Nanobody mutations at the surface of a bacterial toxin

The target was a toxin from Alphaproteobacteria, possibly a single domain of it: MKSIKYARQANADLEDITDYTARTWGAQQAKKYIREIRAQVASIANGDAVYQPLQVARSGMFKCRVNRHLVIFEQTNDEIRIIRILHEAMDVPRQITS

The starting nanobody binder, numbered sequentially along its chain, was: QVQLQESGGGLVQAGGSLRLSCAASGSIDGILEDDWDRQAPGKQRELVATIFGSGKTIYADSVKGRFTISRDNAKNTVYLQMNSLKPEDTAVYYCNAFVEGSRNKLYDYWGQGTQVTVSS

Co-folded model of the target and the binder:
Amino acid sequence: MKSIKYARQANADLEDITDYTARTWGAQQAKKYIREIRAQVASIANGDAVYQPLQVARSGMFKCRVNRHLVIFEQTNDEIRIIRILHEAMDVPRQITS
Amino acid sequence: QVQLQESGGGLVQAGGSLRLSCAASGSIDGILEDDWDRQAPGKQRELVATIFGSGKTIYADSVKGRFTISRDNAKNTVYLQMNSLKPEDTAVYYCNAFVEGSRNKLYDYWGQGTQVTVSS
């Protein structure tokens, strides 16, 4: 069981997703979706999620899908660090290396 | 366990204002979001407003520009300022806290609700 830390940019990504979802599908759907993302992050930290290595230069990073988004994270024995939460259509390597 | 208690509801004329409060009992670490939801008779519970730990807020379209959610961290209390009230705002209002506890467990705490009635 690992502790969870969100990078500043990952928190900003969550807020952007929430804002976009609320504008597009309403506030109730936004609440539901952000809670789904947070539940998946908890599942990653608890060893209950399926995820894949993220192929970037010099990276021990991973990706885990939740609906139309990818949770991008690093992990150690004791911690996961959420780096970004990106829409599946984004160019993930460009978003991370920028 | 954490308990949430709403207050500030009541009867108000259309065009009036009310301020709801949601006080948390006990120590809450790991608050992710605080919400106000409402449920009118015969309708499903709907989200009214959310405030994140950062202070960012979102609102249902039906209340934008009229309602303001805020949080006083020193008092561990969330507020909903409701202005320009309409009869359609009549409902039981619930506060809700979404919390990450120890071992990454997620908890969803609800208050018991406070009645808001807006007369024409």

Every structure, gain, loss and unchanged result described here was computed rather than measured.

The first candidate carried R103G in the binder's CDR3 and was predicted to be neutral. The arginine had rested against the target's N-terminal M1, whereas glycine made a backbone hydrogen bond to target N46. Either the long side chain contributed little or the new bond offset its loss. The starting design remained the reference, the best design so far.

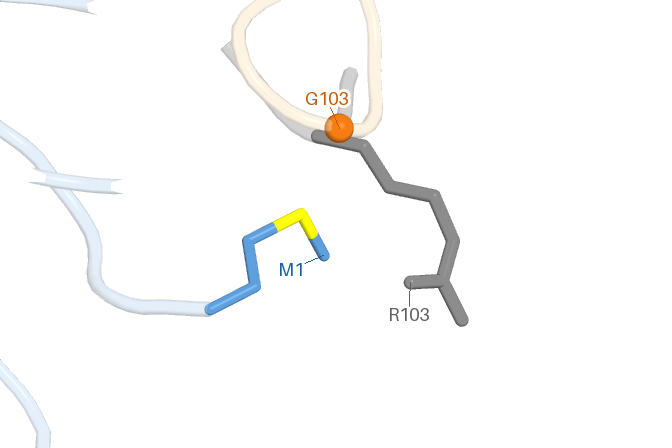
R103G beside target M1, with the old side chain in gray, the new residue in orange and the target in blue. Throughout, dashed lines are the polar contacts of just the one model drawn; the description keeps to bonds found in a majority of the models.

S54H, in CDR2, also left predicted binding about the same. Serine had hydrogen-bonded to E15 on a target helix, and histidine lay against that glutamate instead. Elsewhere, binder K56 gained a salt bridge to target D19, while binder E33 and N96 lost contacts with target R38 and K31, respectively. The exchange appeared roughly even and was not kept.

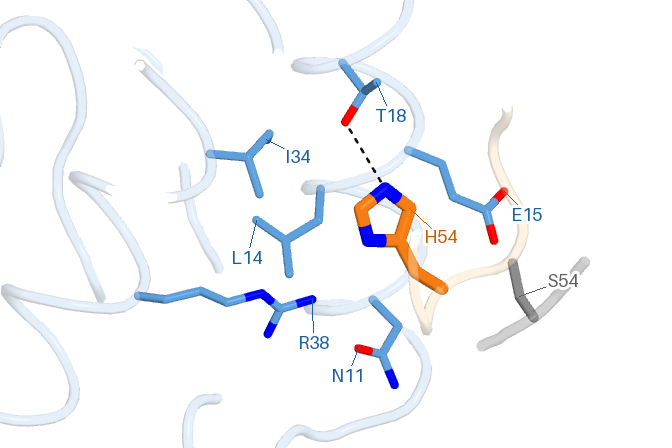
S54H with target N11, L14, E15, T18, I34 and R38.

G53D, one position earlier in CDR2, was predicted to strengthen binding. Glycine had made no lasting contact, but aspartate formed a salt bridge with the target's helical R38. Binder E33 moved its own salt bridge from R38 to target R35, and binder K56 paired with target D19, although binder N96 lost its bond to target K31. Giving R38 a new partner while freeing E33 for another arginine plausibly explained the gain. This candidate became the reference.

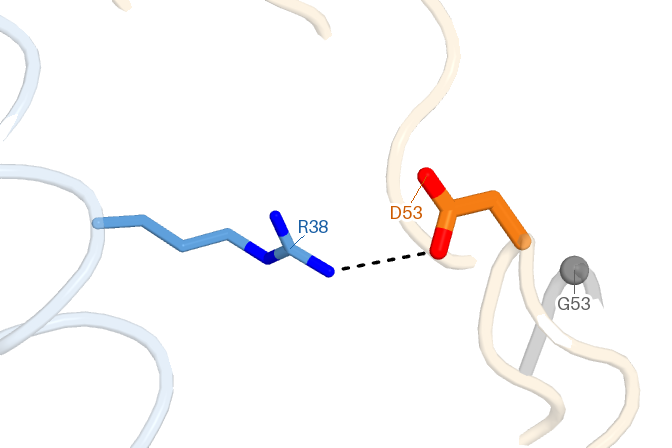
G53D with target R38.

With D108H in CDR3, the modelled interface deteriorated. The aspartate had formed a salt bridge with the target's helical R35, which histidine only grazed, and binder N96 also lost its hydrogen bond to that arginine. New contacts elsewhere, including binder E33 pairing again with target R38, did not compensate. A mostly uncharged ring was probably a poor partner for R35, and D108 stayed.

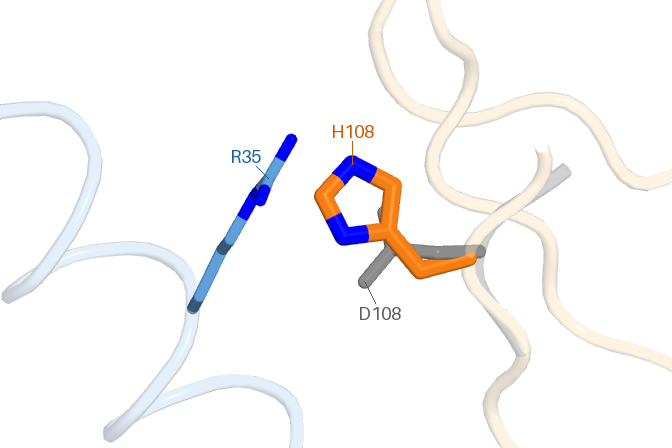
D108H with target R35.

R103G was tried again, now alongside D53, and the calculation was again indifferent. As before, contact with target M1 gave way to a backbone hydrogen bond with target N46. The repeat suggested that this arginine side chain was dispensable, but the reference was unchanged.

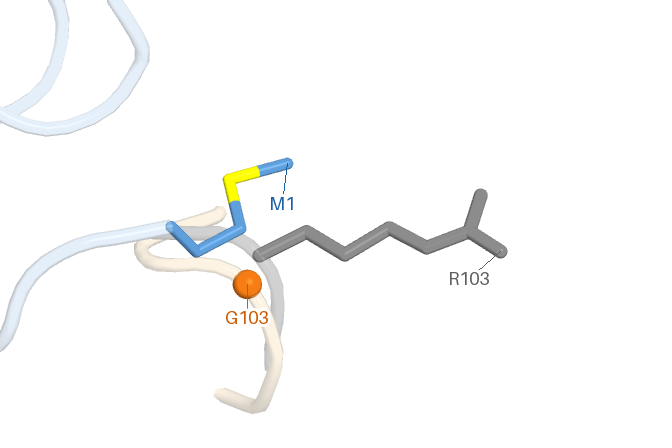
R103G, in the D53 background, with target M1.

The D53Y candidate was less likely to bind, by the model. The salt bridge to target R38 disappeared, and tyrosine found no stable partner despite its size. Binder R103 and N104 made additional contacts with target N46, but these apparently could not replace the CDR2 link to R38. The mutation was dropped.

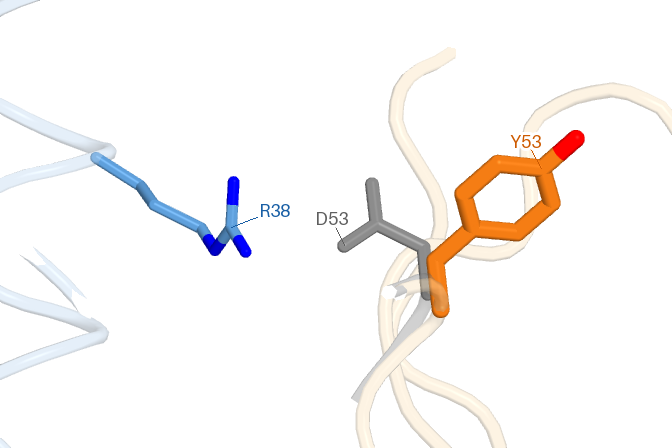
D53Y with target R38.

D53S was predicted to be deleterious as well. Serine, small and polar, likewise held no lasting contact with the target, and the return of binder E33 to target R38 did not rescue it. Since both a small and a large replacement fared worse, the lost interaction was a likelier cause than crowding. D53 was retained.

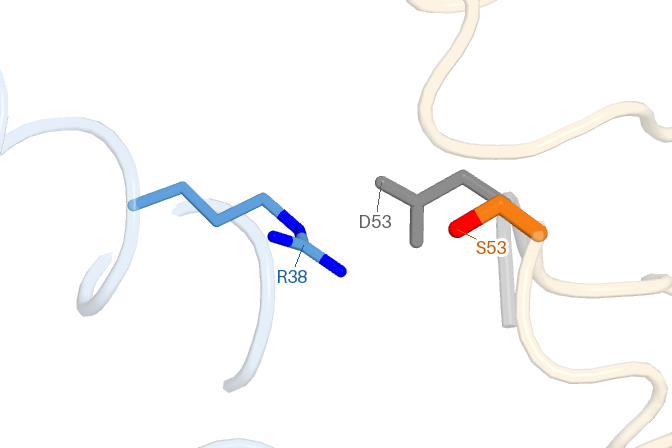
D53S with target R38.

E100L, in CDR3, was favored by the calculation. Both glutamate and leucine merely brushed I4 on a target strand, so the direct contacts did not explain the result. Nearby, binder R103 gained a backbone hydrogen bond to target N46, and binder N104 shifted from target A42 toward M1. Framework L47 lost its bond to the backbone of target Q28. Removing a charge beside a hydrophobic residue may have helped, though that was only an inference. The reference now carried D53 and L100.

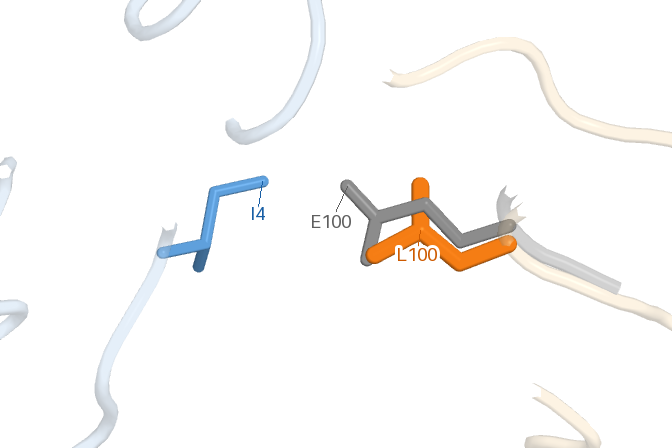
E100L with target I4.

Y59W, in CDR2, made no appreciable difference to predicted binding. Tyrosine had been only marginally in contact with the target's helical A27, and the larger tryptophan was no more engaged. Binder L47 recovered its hydrogen bond to target Q28, with no evident benefit. The position seemed too peripheral for a bigger ring to matter, and Y59 stayed.

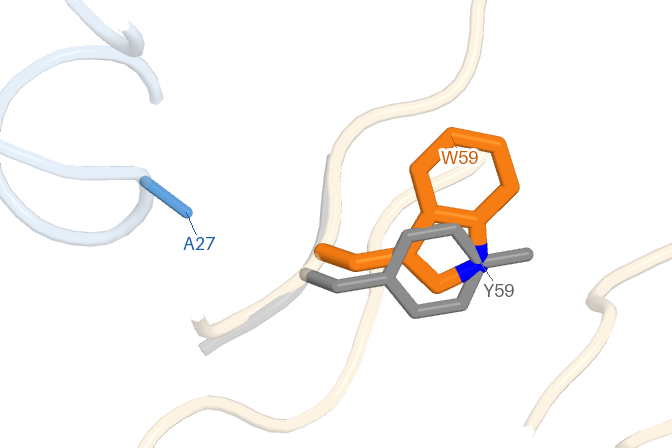
Y59W with target A27.

The modelled interface improved with S54Y. Where serine had offered a hydrogen bond to target E15, tyrosine lay along the helix against N11, L14 and E15 and hydrogen-bonded to T18. Binder K56 also settled against target T18, and binder L100 against target I4, while the salt bridge from binder D37 to target K31 and the contact of binder N104 with target M1 were lost. Tyrosine probably succeeded by pairing a broad ring with a polar tip, covering surface that histidine had not. Y54 joined the reference.

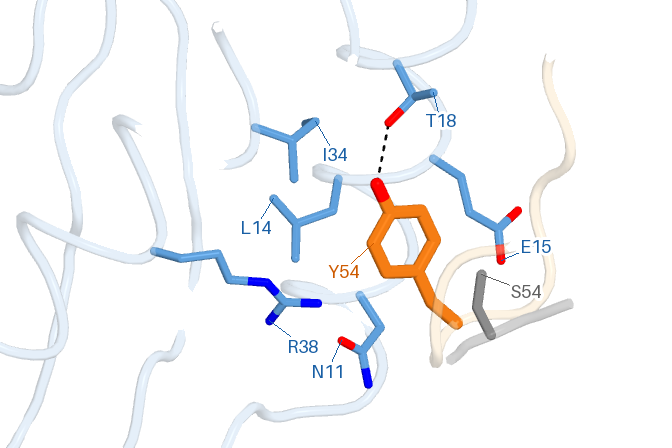
S54Y with target N11, L14, E15, T18, I34 and R38.

L32Y, in CDR1, was predicted to be neutral. Leucine had leaned on target R38, and tyrosine kept that contact while also reaching target Y6. Either side chain could apparently cover the arginine, and touching more of the target brought no computed advantage here. The reference kept L32.

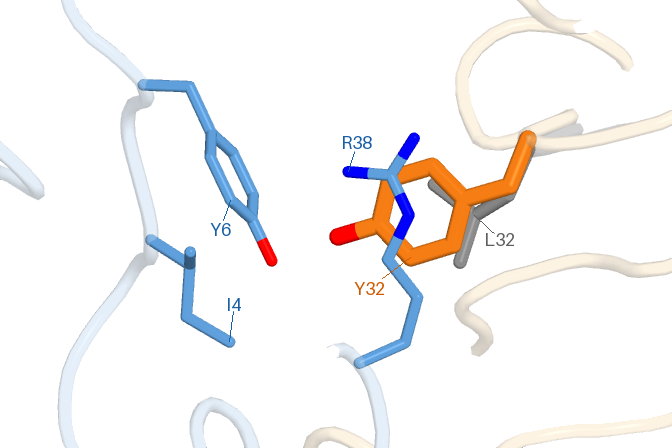
L32Y with target I4, Y6 and R38.

The D108Q candidate was about as likely to bind as the reference, by the model. Glutamine replaced the salt bridge to target R35 with a hydrogen bond. Binder D35 lay less closely against target K31, and binder N96 lost its bond to R35. That last loss had also accompanied D108H, so the difference between the two probably lay in glutamine still engaging the arginine. A negative charge seemed optional, though D108 was kept.

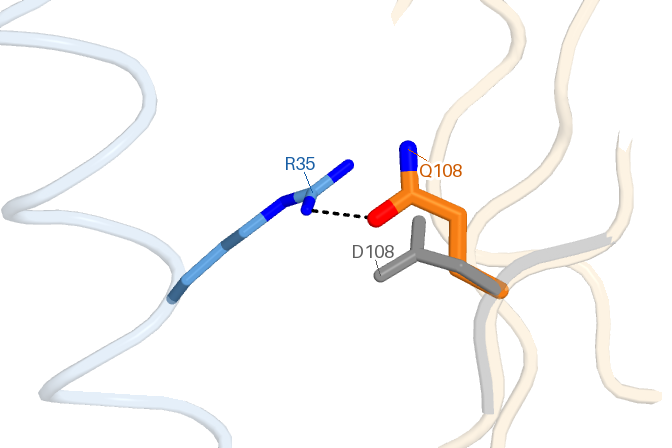
D108Q with target R35.

D53Q was neither favored nor disfavored by the calculation. The salt bridge to target R38 became a hydrogen bond, and the longer glutamine also bonded to target N11. This refined the lesson of position 53: aspartate and glutamine both held R38, whereas glycine, serine and tyrosine did not. A polar link to the arginine appeared to matter more than charge itself. The reference stayed as it was.

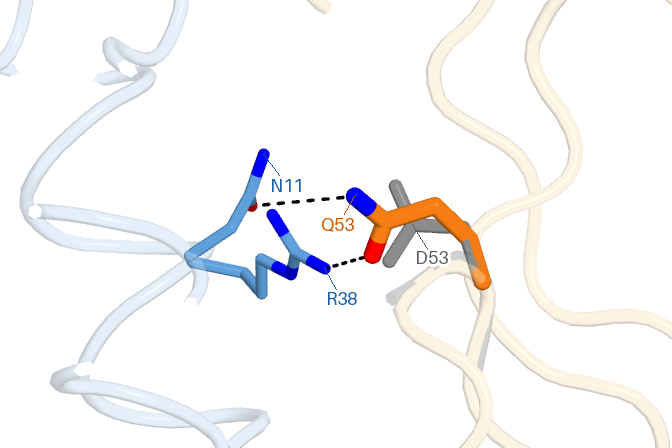
D53Q with target N11 and R38.

N104K, in CDR3, had little effect on predicted binding. Asparagine had hydrogen-bonded to target N46 and the backbone of target K2, whereas lysine lay against target M1, A45 and N46. Binder L106 gained contact with target A42, but binder L100 left target I4 and binder R103 lost its bond to N46. The long lysine chain seemed to recover in surface contact what was lost in hydrogen bonds, and it was not adopted.

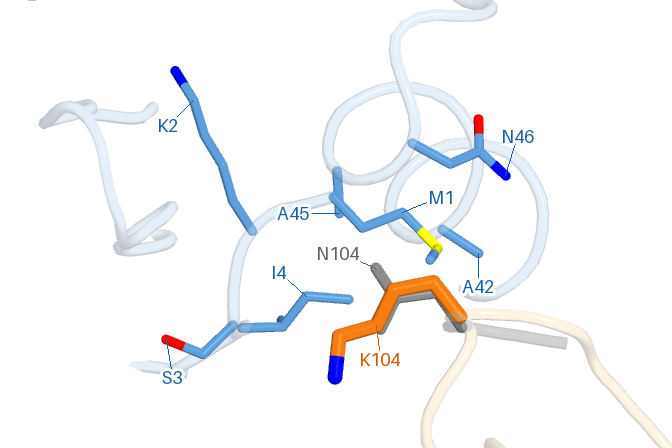
N104K with target M1, K2, S3, I4, A42, A45 and N46.

Y54N was predicted to weaken binding. Asparagine made a hydrogen bond to target E15, much as the original serine had, and gave up the ring's spread over the helix and its bond to target T18. Binder K56 and L100 loosened from target D19 and I4, respectively, although binder D37 regained its salt bridge to target K31. This near reversal of S54Y supported the idea that a small polar residue left the site underfilled. Y54 stayed.

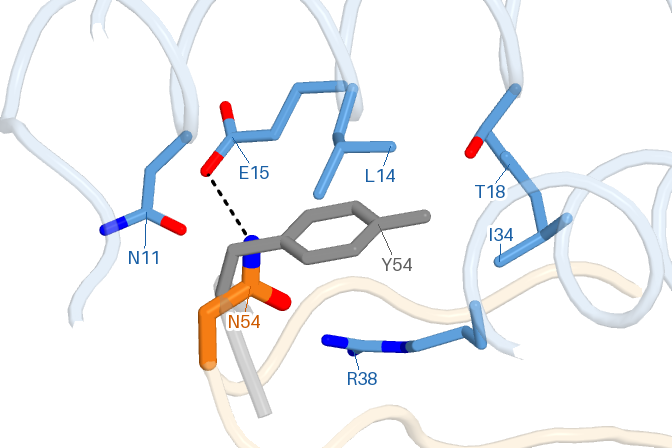
Y54N with target N11, L14, E15, T18, I34 and R38.

K56D, a charge reversal in CDR2, was predicted to be neutral. Lysine had lain against target T18 and D19 and formed a salt bridge with the latter, while aspartate put a negative charge close to D19. Repulsion would ordinarily be expected to cost something, and the contacts did not explain why it was tolerated. The reference kept K56.

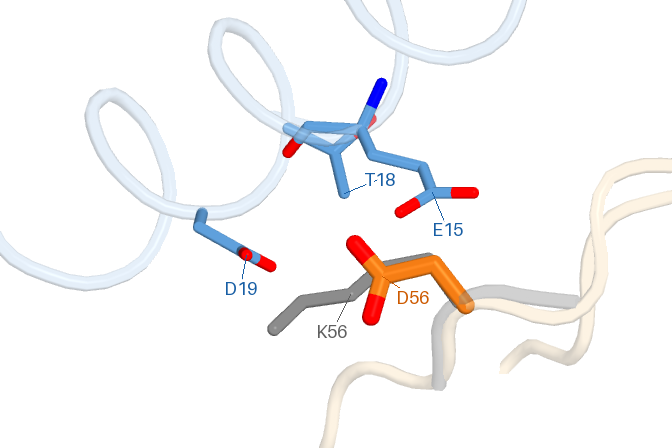
K56D with target E15, T18 and D19.

With F52Y, also in CDR2, the modelled interface held steady. Both rings sat against the target's helical T18 and I34, and the added hydroxyl found no hydrogen-bond partner on the target. The shared aromatic ring presumably supplied the contact, and F52 was retained.

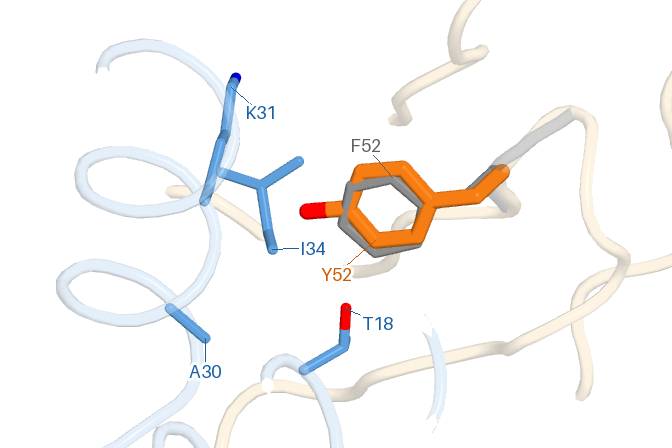
F52Y with target T18, A30, K31 and I34.

The best design overall combined G53D, E100L and S54Y. It was predicted to bind far better than the starting nanobody, and its interface was modelled with confidence.

Its sequence was: QVQLQESGGGLVQAGGSLRLSCAASGSIDGILEDDWDRQAPGKQRELVATIFDYGKTIYADSVKGRFTISRDNAKNTVYLQMNSLKPEDTAVYYCNAFVLGSRNKLYDYWGQGTQVTVSS

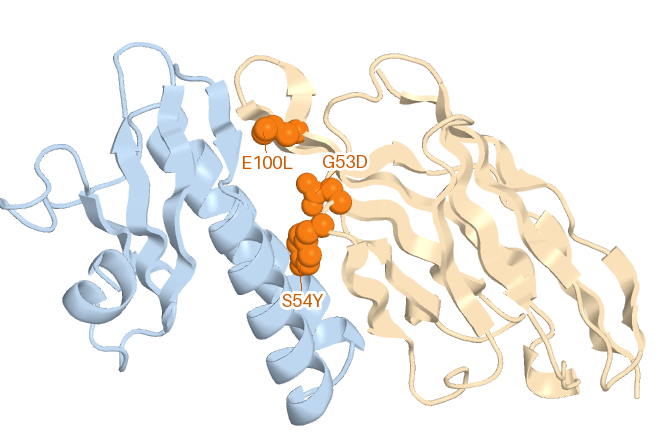
The final complex, with the target in pale blue, the binder in pale orange and the side chains that differ from the start as orange spheres.

For this target, the predictions favored polar partners for the helical arginines R35 and R38. Binder position 53 did best with aspartate or glutamine reaching R38, and position 108 with the same residues reaching R35. Binder E33, D35 and N96 added polar contacts around target K31 and R35, while L32 and F98 covered the arginines, though of these only L32 was varied.

Beside that basic patch, the calculation favored tyrosine at binder position 54, spanning target N11, L14, E15 and T18, and accepted either phenylalanine or tyrosine at 52 against target T18 and I34. It also preferred leucine to glutamate at 100, near target I4, for less certain reasons. Binder positions 32, 56, 59, 103 and 104 tolerated the replacements tried without gaining from them. The choices to avoid, by these predictions, were glycine, serine or tyrosine at 53, histidine at 108, serine, asparagine or histidine in place of tyrosine at 54, and glutamate at 100.